# Substitutions in a nanobody against the ATP synthase delta subunit

A phenylalanine sits on a target helix, with isoleucines nearby and a glutamate one turn away. It marks the site studied here on ATP synthase subunit delta from Helicobacter hepaticus. The binder is a nanobody of 113 residues.

Target sequence: MFNIISKKYTQALVDSGSNLDETLSILKGLSLALKDKRNADIIASPFLSKTQKEQFLLESVGKVDMKLQNFFRLLAQSDRILLIPYISDELERRLLARKKEYAATLTAKESLDTKTLEKIQDSLAKKLGVKLSIKQRLSEVDGIKLSVEDLGIEVSFSKERFSNDLKHHILKAL

Starting nanobody: DVQLQASGGGSVQAGGSLRLSCVASQNIDNFLFMGWYRQVPGSQRERVALILGTYTIYAGSVEGRFTISRDNAKNSIYLQMNNLKPEDSAVYYCRAFGYGTYWGQGTQVTVSS

Here is the predicted structure of the unmutated complex.
């Protein structure tokens, strides 16, 4: 349900003619604020009116064009401010696809260093003919999982092979 | 009934620093956000920085130079202003928002070149 509704709001943003790169930057900032449980609980509170929630959004984003202001008014009046993280994710996905850029998630028990992540990103991007942005996620499971949801790709590797040629193993599995 | 008391303004040479303080008469966790705004004569107040729990938002003109923070035990927020420029000269106002909007009295910041 949230996915369908968020896609409709995202389409309205795209159709509005607003600067989408700037809009995404604003939505990402709001998404971080709204993922905070305290802020989410206050926004969900019955003690804030829809008008107060609207004022919060408009003050938080500062000066933006009228189309984006109206979009935020619509979210507040529909009591859908907490959809902003989902709308942000969907808009980002659409903008990356326009540039043949895709988000990848690398799940591991421990963080990989930036240099290793860049090597994986560059090699995989070259093999697939796209640009990639890798995000790390920590998990309790031993091994490494790499997924590119919009391309339908998911590969997994055991920890025992991680210290060898990780780049080679990932590319071979594709 | 909420009272906000802003302080810490003054005169400083360009490149200098000032720290503004704002003390609320009640627990600042009761507000959705608090923040700092500034106004030069003949202009509308403009947002400088907001704080929502641990999340902060800055105007582009002050990002990297100003830092907003909060101390719940003292019911206070602060604005650390570094590398001040003459265009930062203004009256600075503290604001709290939640179940109403509340403003402190201004504190003057003057940055000479």
């Amino acid at each position: 349900m949230f996915n369908i509704i968020s896609k409709k709001y995202t389409q309205a943003l795209v159709d509005s003619g607003s600067n989408l790169d700037e809009t995404l930057s604003i939505l990402k900032g709001l998404s971080l604020a709204l993922k905070d449980k305290r802020n989410a609980d206050i926004i969900a509170s019955p003690f804030l009116s829809k008008t107060q929630k609207e004022q919060f959004l408009l003050e938080s984003v500062g000066k933006v064009d009228m189309k984006l202001q109206n979009f935020f008014r619509l979210l507040a009046q529909s009591d859908r401010i907490l959809l902003i993280p989902y709308i942000s994710d969907e808009l980002e996905r659409r903008l990356l696809a326009r540039k043949k850029e895709y988000a990848a998630t690398l799940t591991a028990k421990e963080s990989l260093d930036t240099k290793t992540l860049e090597k994986i990103q560059d090699s995989l991007a070259k093999k697939l003919g796209v640009k990639l942005s890798i995000k790390q996620r920590l998990s309790e499971v031993d091994g490494i999982k790499l997924s590119v949801e919009d391309l339908g790709i998911e590969v997994s590797f055991s920890k025992e092979r991680f210290s060898n040629d990780l780049k080679h193993h990932i590319l071979k599995a594709l | 009934d909420v009272q906000l008391q802003a302080s810490g303004g003054g005169s400083v040479q360009a490149g200098g620093s000032l720290r503004l303080s704002c003390v609320a008469s009640q627990n600042i966790d009761n507000f959705l956000f608090m923040g700092w705004y500034r106004q030069v004569p003949g202009s509308q107040r403009e947002r400088v920085a907001l704080i929502l729990g641990t999340y902060t938002i800055y105007a582009g003109s002050v990002e990297g130079r100003f830092t907003i923070s909060r101390d719940n035990a003292k019911n206070s927020i602060y604005l650390q202003m570094n590398n001040l420029k003459p265009e930062d000269s203004a009256v600075y106002y503290c604001r709290a928002f939640g179940y109403g909007t509340y403003w402190g009295q201004g504190t003057q910041v003057t940055v000479s070149s």

All structures and outcomes come from computation, with nothing measured in the laboratory. Numbering runs sequentially along each chain rather than by an antibody scheme. Each step makes one substitution in the working design, the best nanobody so far, and is compared with it.

## Step 1: leucine in place of Tyr99

Tyr99, in the nanobody's CDR3 loop, rests against the target's Phe47 and Leu48. What happens when leucine takes its place?

Prediction: binding is reduced, and the starting nanobody remains the working design. No reliable complex emerges. In this setting the broad ring may provide support that leucine cannot.

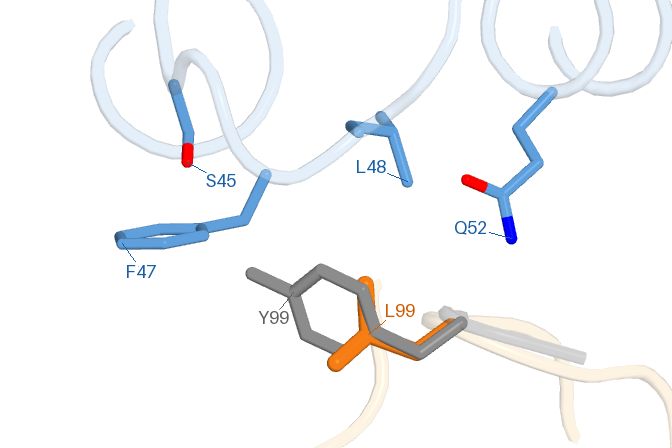
Leucine in place of Tyr99 near target Phe47 and Leu48, with the old side chain gray, the new one orange and target residues blue. In every panel, a dashed line is a polar contact in that particular model; the text follows the consensus of the predictions, so the two can differ.

## Step 2: asparagine in place of Arg95

Arg95 of CDR3 lies along the target's Glu59 and forms a salt bridge with it. How does asparagine compare?

Prediction: the substitution is expected to reduce affinity, so arginine stays. The variant cannot be placed with confidence, probably because short, neutral asparagine lacks the reach and charge to pair with the glutamate.

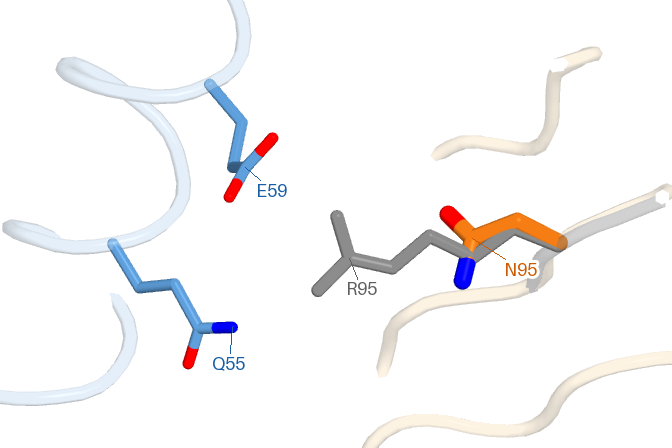
Asparagine in place of Arg95, laid onto the earlier pose, with target Gln55 and Glu59.

## Step 3: asparagine in place of Ile57

Ile57 of CDR2 only grazes the target's Ser60. What does asparagine do here?

Prediction: binding is greatly improved, and this becomes the working design. Asn57 hydrogen-bonds to the backbone of target Val61, which suggests that an amide suits this helix end better than a hydrocarbon.

Other contacts rearrange and may contribute. The nanobody's Asp29 gains a salt bridge with target Arg38, and its Leu32 reaches target Asn39. Its Phe31 and Arg47 lose hydrogen bonds to target Arg38 and Ser60 respectively, and its Tyr55 leaves target Leu32.

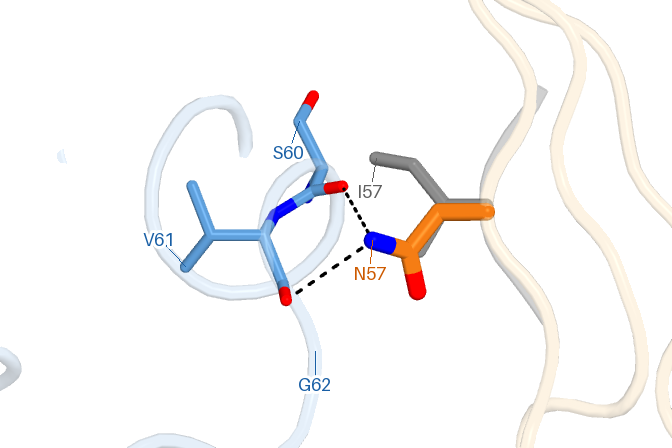
Asparagine in place of Ile57, the old binder laid onto the new pose, with target Ser60, Val61 and Gly62.

## Step 4: isoleucine in place of Gly98

Gly98 of CDR3 makes marginal contact with the target's Leu48 and Gln52. What follows from putting isoleucine there?

Prediction: affinity is expected to fall, and glycine is kept. Ile98 meets target Ile42, and the nanobody's Phe97 and Tyr99 reach target Leu48. However, Phe97 loses target Gln52 and Gln55, and the nanobody's Phe33 loses target Glu59. The added bulk seems to displace useful contacts.

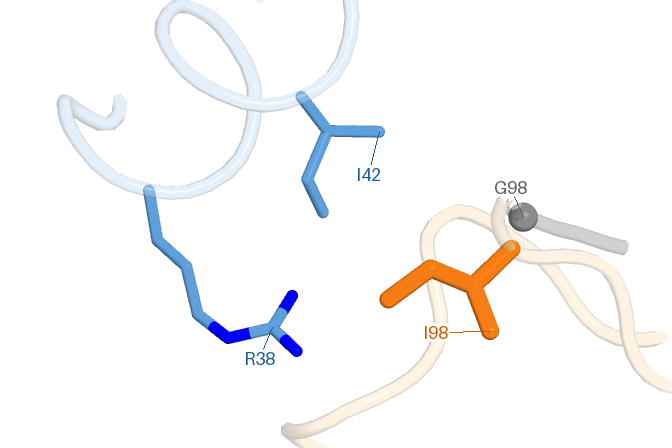
Isoleucine in place of Gly98, with target Arg38 and Ile42.

## Step 5: leucine in place of Asn57

The nanobody's Asn57 hydrogen-bonds to the backbone of target Val61. How does similarly sized leucine fare?

Prediction: binding is sharply reduced, so Asn57 remains. The model finds no dependable arrangement. Leucine's side chain cannot hydrogen-bond, which likely gives it the same shortcoming as the original isoleucine.

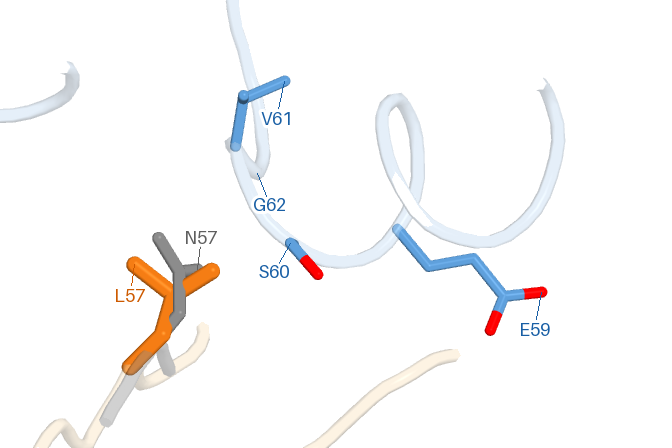
Leucine in place of Asn57, with target Glu59, Ser60, Val61 and Gly62.

## Step 6: tyrosine in place of Asn57

What if tyrosine replaces the same asparagine, the partner of target Val61?

Prediction: a large loss of affinity is expected, and the working design stands. The binding geometry is again uncertain. Tyrosine can hydrogen-bond, but its hydroxyl probably sits too far out to do the job of the compact amide.

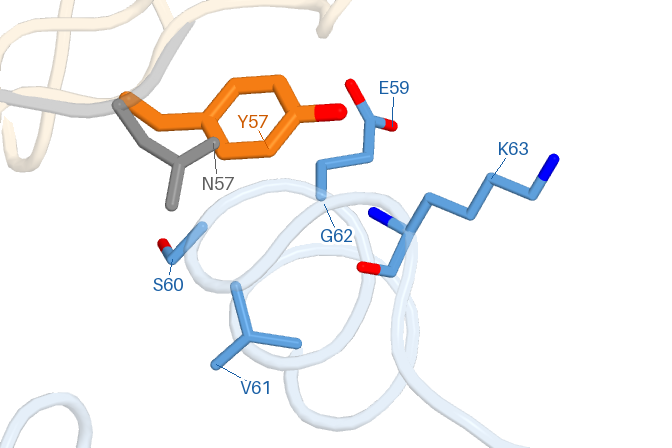
Tyrosine in place of Asn57, laid onto the earlier pose, with target Glu59 through Lys63.

## Step 7: asparagine in place of Tyr55

Tyr55 of CDR2 now covers the target's Gly29, Leu30 and Ser60 and hydrogen-bonds to the Ser60 backbone. What is the effect of asparagine?

Prediction: binding is much reduced, and tyrosine is retained. No convincing complex forms in the model. Asparagine is presumably too short to span two target helices as the ring and its hydroxyl do.

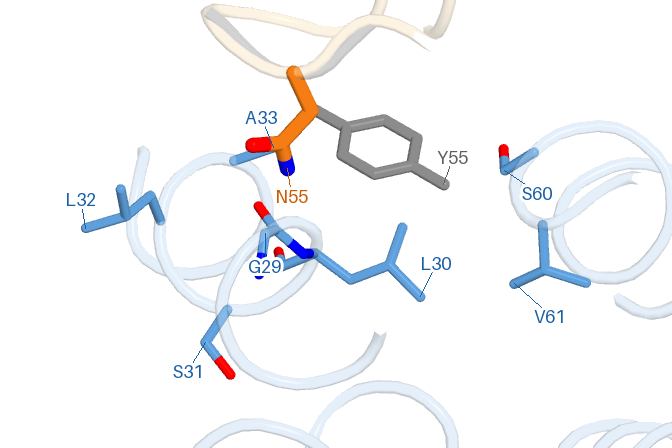
Asparagine in place of Tyr55, laid onto the earlier pose, with target Gly29 through Ala33, Ser60 and Val61.

## Step 8: glycine in place of Asp29

Asp29 of CDR1 lies against the target's Arg38 in a salt bridge. What does a change to glycine bring?

Prediction: binding is essentially unchanged, and the working design keeps Asp29. Gly29 hydrogen-bonds to Arg38 through its own backbone. Either that compensates, or the salt bridge contributes little.

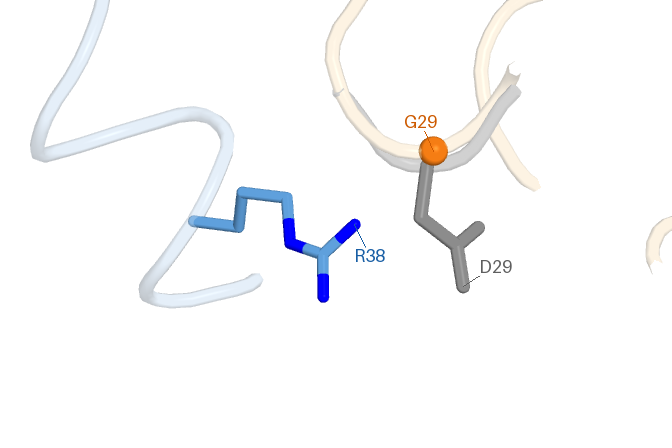
Glycine in place of Asp29, with target Arg38.

## Step 9: threonine in place of Leu32

The nanobody's Leu32, in CDR1, nestles among the target's Asn39, Ile42, Ile43 and Phe56. How does threonine perform there?

Prediction: the substitution is expected to reduce affinity greatly and is dropped. The variant has no trustworthy placement. Smaller and more polar, threonine likely leaves this mostly hydrophobic patch poorly filled.

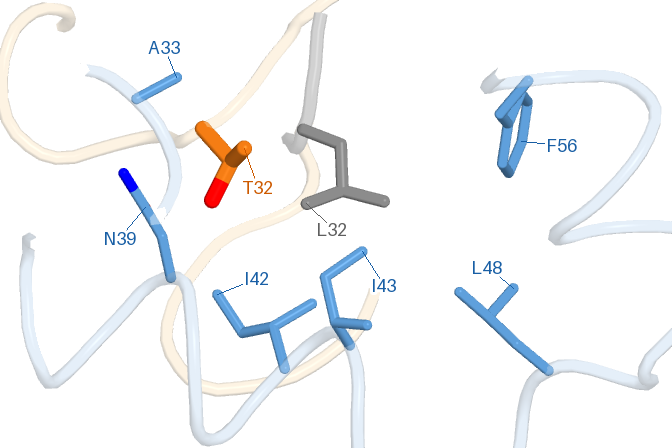
Threonine in place of Leu32, with target residues including Asn39, Ile42, Ile43 and Phe56.

## Step 10: asparagine in place of Asp29

The nanobody's Asp29 still pairs with target Arg38. What happens with asparagine, similar in shape but uncharged?

Prediction: affinity is expected to stay about the same, so Asp29 remains. Asn29 touches Arg38 without a salt bridge. Together with the glycine result, this suggests that the charge is dispensable.

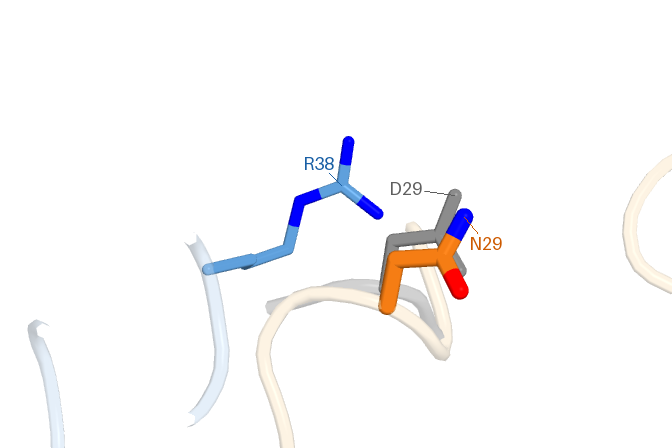
Asparagine in place of Asp29, with target Arg38.

## Step 11: tyrosine in place of Phe97

Phe97 of CDR3 sits against the target's Gln52, Gln55 and Phe56. What difference does tyrosine's extra hydroxyl make?

Prediction: binding drops steeply, and phenylalanine stays. The model cannot settle on a complex. A snug fit might leave no room or partner for the hydroxyl, though no contacts are available to confirm this.

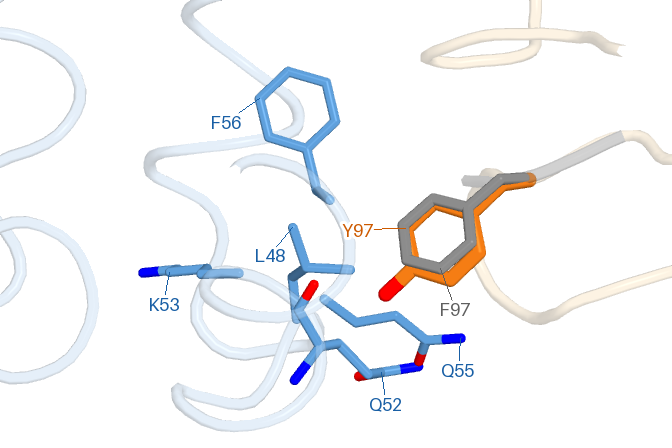
Tyrosine in place of Phe97, laid onto the earlier pose, with target residues including Gln52, Gln55 and Phe56.

## Step 12: phenylalanine in place of Leu32

The nanobody's Leu32 touches target Asn39, Ile42, Ile43 and Phe56. What is the result of substituting phenylalanine?

Prediction: binding is reduced, and leucine is kept. The nanobody shifts, so that Phe32 meets target Leu30, Ala33, Leu34, Asn39, Phe56 and Ser60 but neither isoleucine. Despite some new contacts elsewhere, the nanobody's Phe33 loses target Phe56 and its Asp29 loses target Arg38. The ring appears too large for the spot that leucine fills.

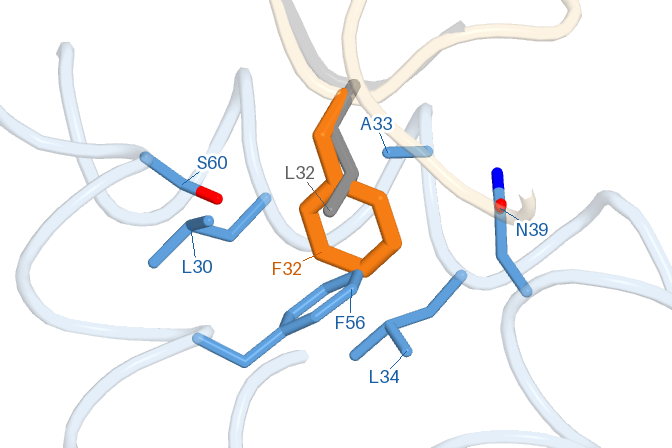
Phenylalanine in place of Leu32, the old binder laid onto the new pose, with target Leu30, Ala33, Leu34, Asn39, Phe56 and Ser60.

## Step 13: leucine in place of Phe97

The ring of the nanobody's Phe97 contacts target Gln52, Gln55 and Phe56. How does leucine compare?

Prediction: a large reduction in affinity is expected, leaving Phe97 in place. The variant's position on the target is unresolved. Since tyrosine also fares badly, the site seems to favor a flat ring with no polar tip.

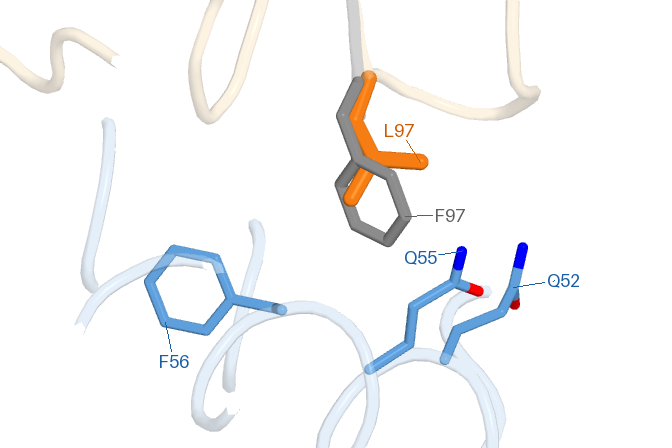
Leucine in place of Phe97, laid onto the earlier pose, with target Gln52, Gln55 and Phe56.

## Step 14: serine in place of Phe31

Phe31 of CDR1 only brushes the target's Asn39 and Ile42. What happens when it becomes serine?

Prediction: binding is strongly reduced, with no credible complex, and Phe31 is retained. Such light contacts do not explain the loss. The ring may help shape the loop that carries the nanobody's Leu32 and Phe33.

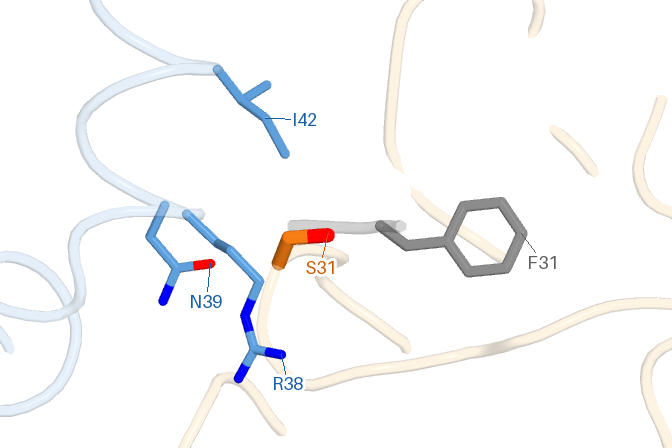
Serine in place of Phe31, laid onto the earlier pose, with target Arg38, Asn39 and Ile42.

## Step 15: aspartate in place of Tyr99

The nanobody's Tyr99 now touches target Ile42, Ser45 and Phe47, and its backbone hydrogen-bonds to target Gln52. What does aspartate do?

Prediction: the substitution is expected to reduce affinity and is set aside. Asp99 merely skims Gln52, and the pose shifts. The nanobody's Leu32 leaves target Asn39 and reaches target Leu48 and Gln52, while the salt bridge to target Arg38 disappears. A carboxylate probably suits this largely nonpolar surface poorly.

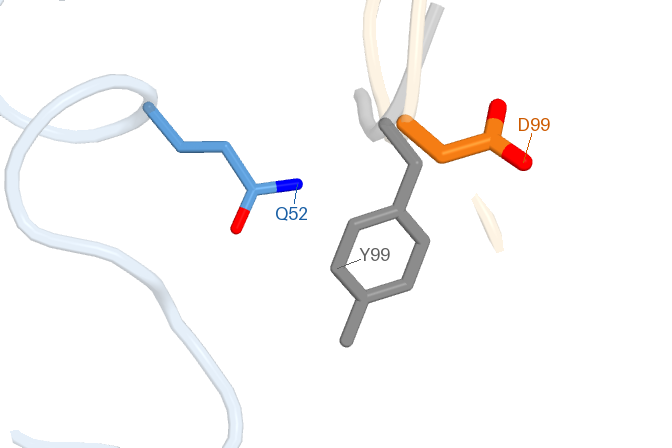
Aspartate in place of Tyr99, the old binder laid onto the new pose, with target Gln52.

## Step 16: leucine in place of Tyr99

With Asn57 present, the nanobody's Tyr99 contacts target Ile42, Ser45, Phe47 and Gln52. How does leucine fare in this background?

Prediction: the substitution is expected to enhance affinity and joins the working design. Leu99 fits against target Ile42, Phe47 and Leu48, trading polar neighbors for a wholly hydrophobic set. The same substitution reduces predicted binding in step 1, where position 57 is isoleucine. Asn57 may therefore seat the nanobody in a way that lets leucine use this patch.

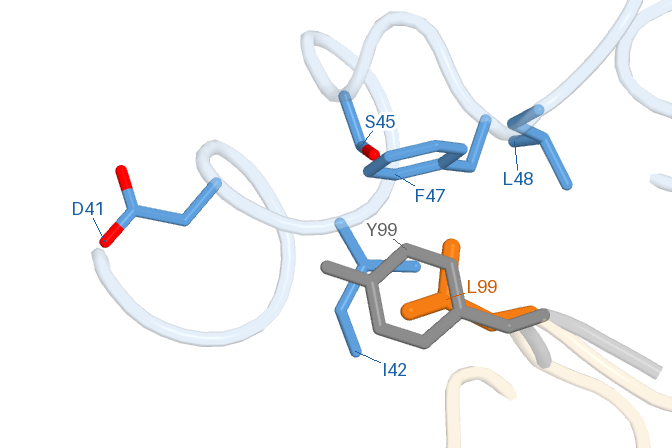
Leucine in place of Tyr99, with target Asp41, Ile42, Ser45, Phe47 and Leu48.

## The resulting nanobody

The best design overall carries asparagine in place of Ile57 and leucine in place of Tyr99. Its modelled interface is confident, and its predicted binding is greatly improved over the start.

Final sequence: DVQLQASGGGSVQAGGSLRLSCVASQNIDNFLFMGWYRQVPGSQRERVALILGTYTNYAGSVEGRFTISRDNAKNSIYLQMNNLKPEDSAVYYCRAFGLGTYWGQGTQVTVSS

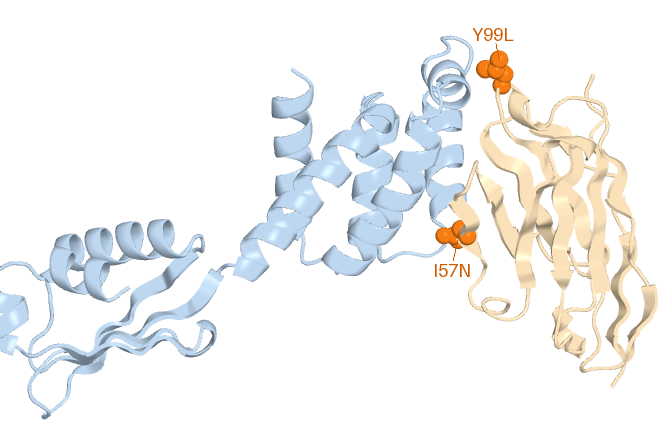
The final complex, with the target pale blue, the binder pale orange and the side chains that differ from the start as orange spheres.

## What this target wants from a binder

The predictions favor close-fitting hydrophobic side chains around target Phe56. Nanobody position 32 prefers leucine to threonine or phenylalanine, and position 97 prefers phenylalanine to tyrosine or leucine. The nanobody's Phe33 and Leu52 also contact Phe56, but are not varied here. Leucine at position 99 suits target Ile42, Phe47 and Leu48 in the presence of Asn57.

At the helix end, the predictions favor polar partners: the nanobody's Asn57 for the target's Val61 backbone, Tyr55 for its Ser60 backbone and Arg95 for its Glu59. Framework residues Tyr37 and Arg47 also hydrogen-bond to target Glu59 in the final model.

Nanobody position 29 appears tolerant, accepting aspartate, asparagine or glycine opposite target Arg38. The predictions argue against hydrophobic or bulky residues at nanobody position 57, asparagine at 55 or 95, isoleucine at 98 and aspartate at 99. They also favor keeping the nanobody's Phe31, despite how little of the target it touches.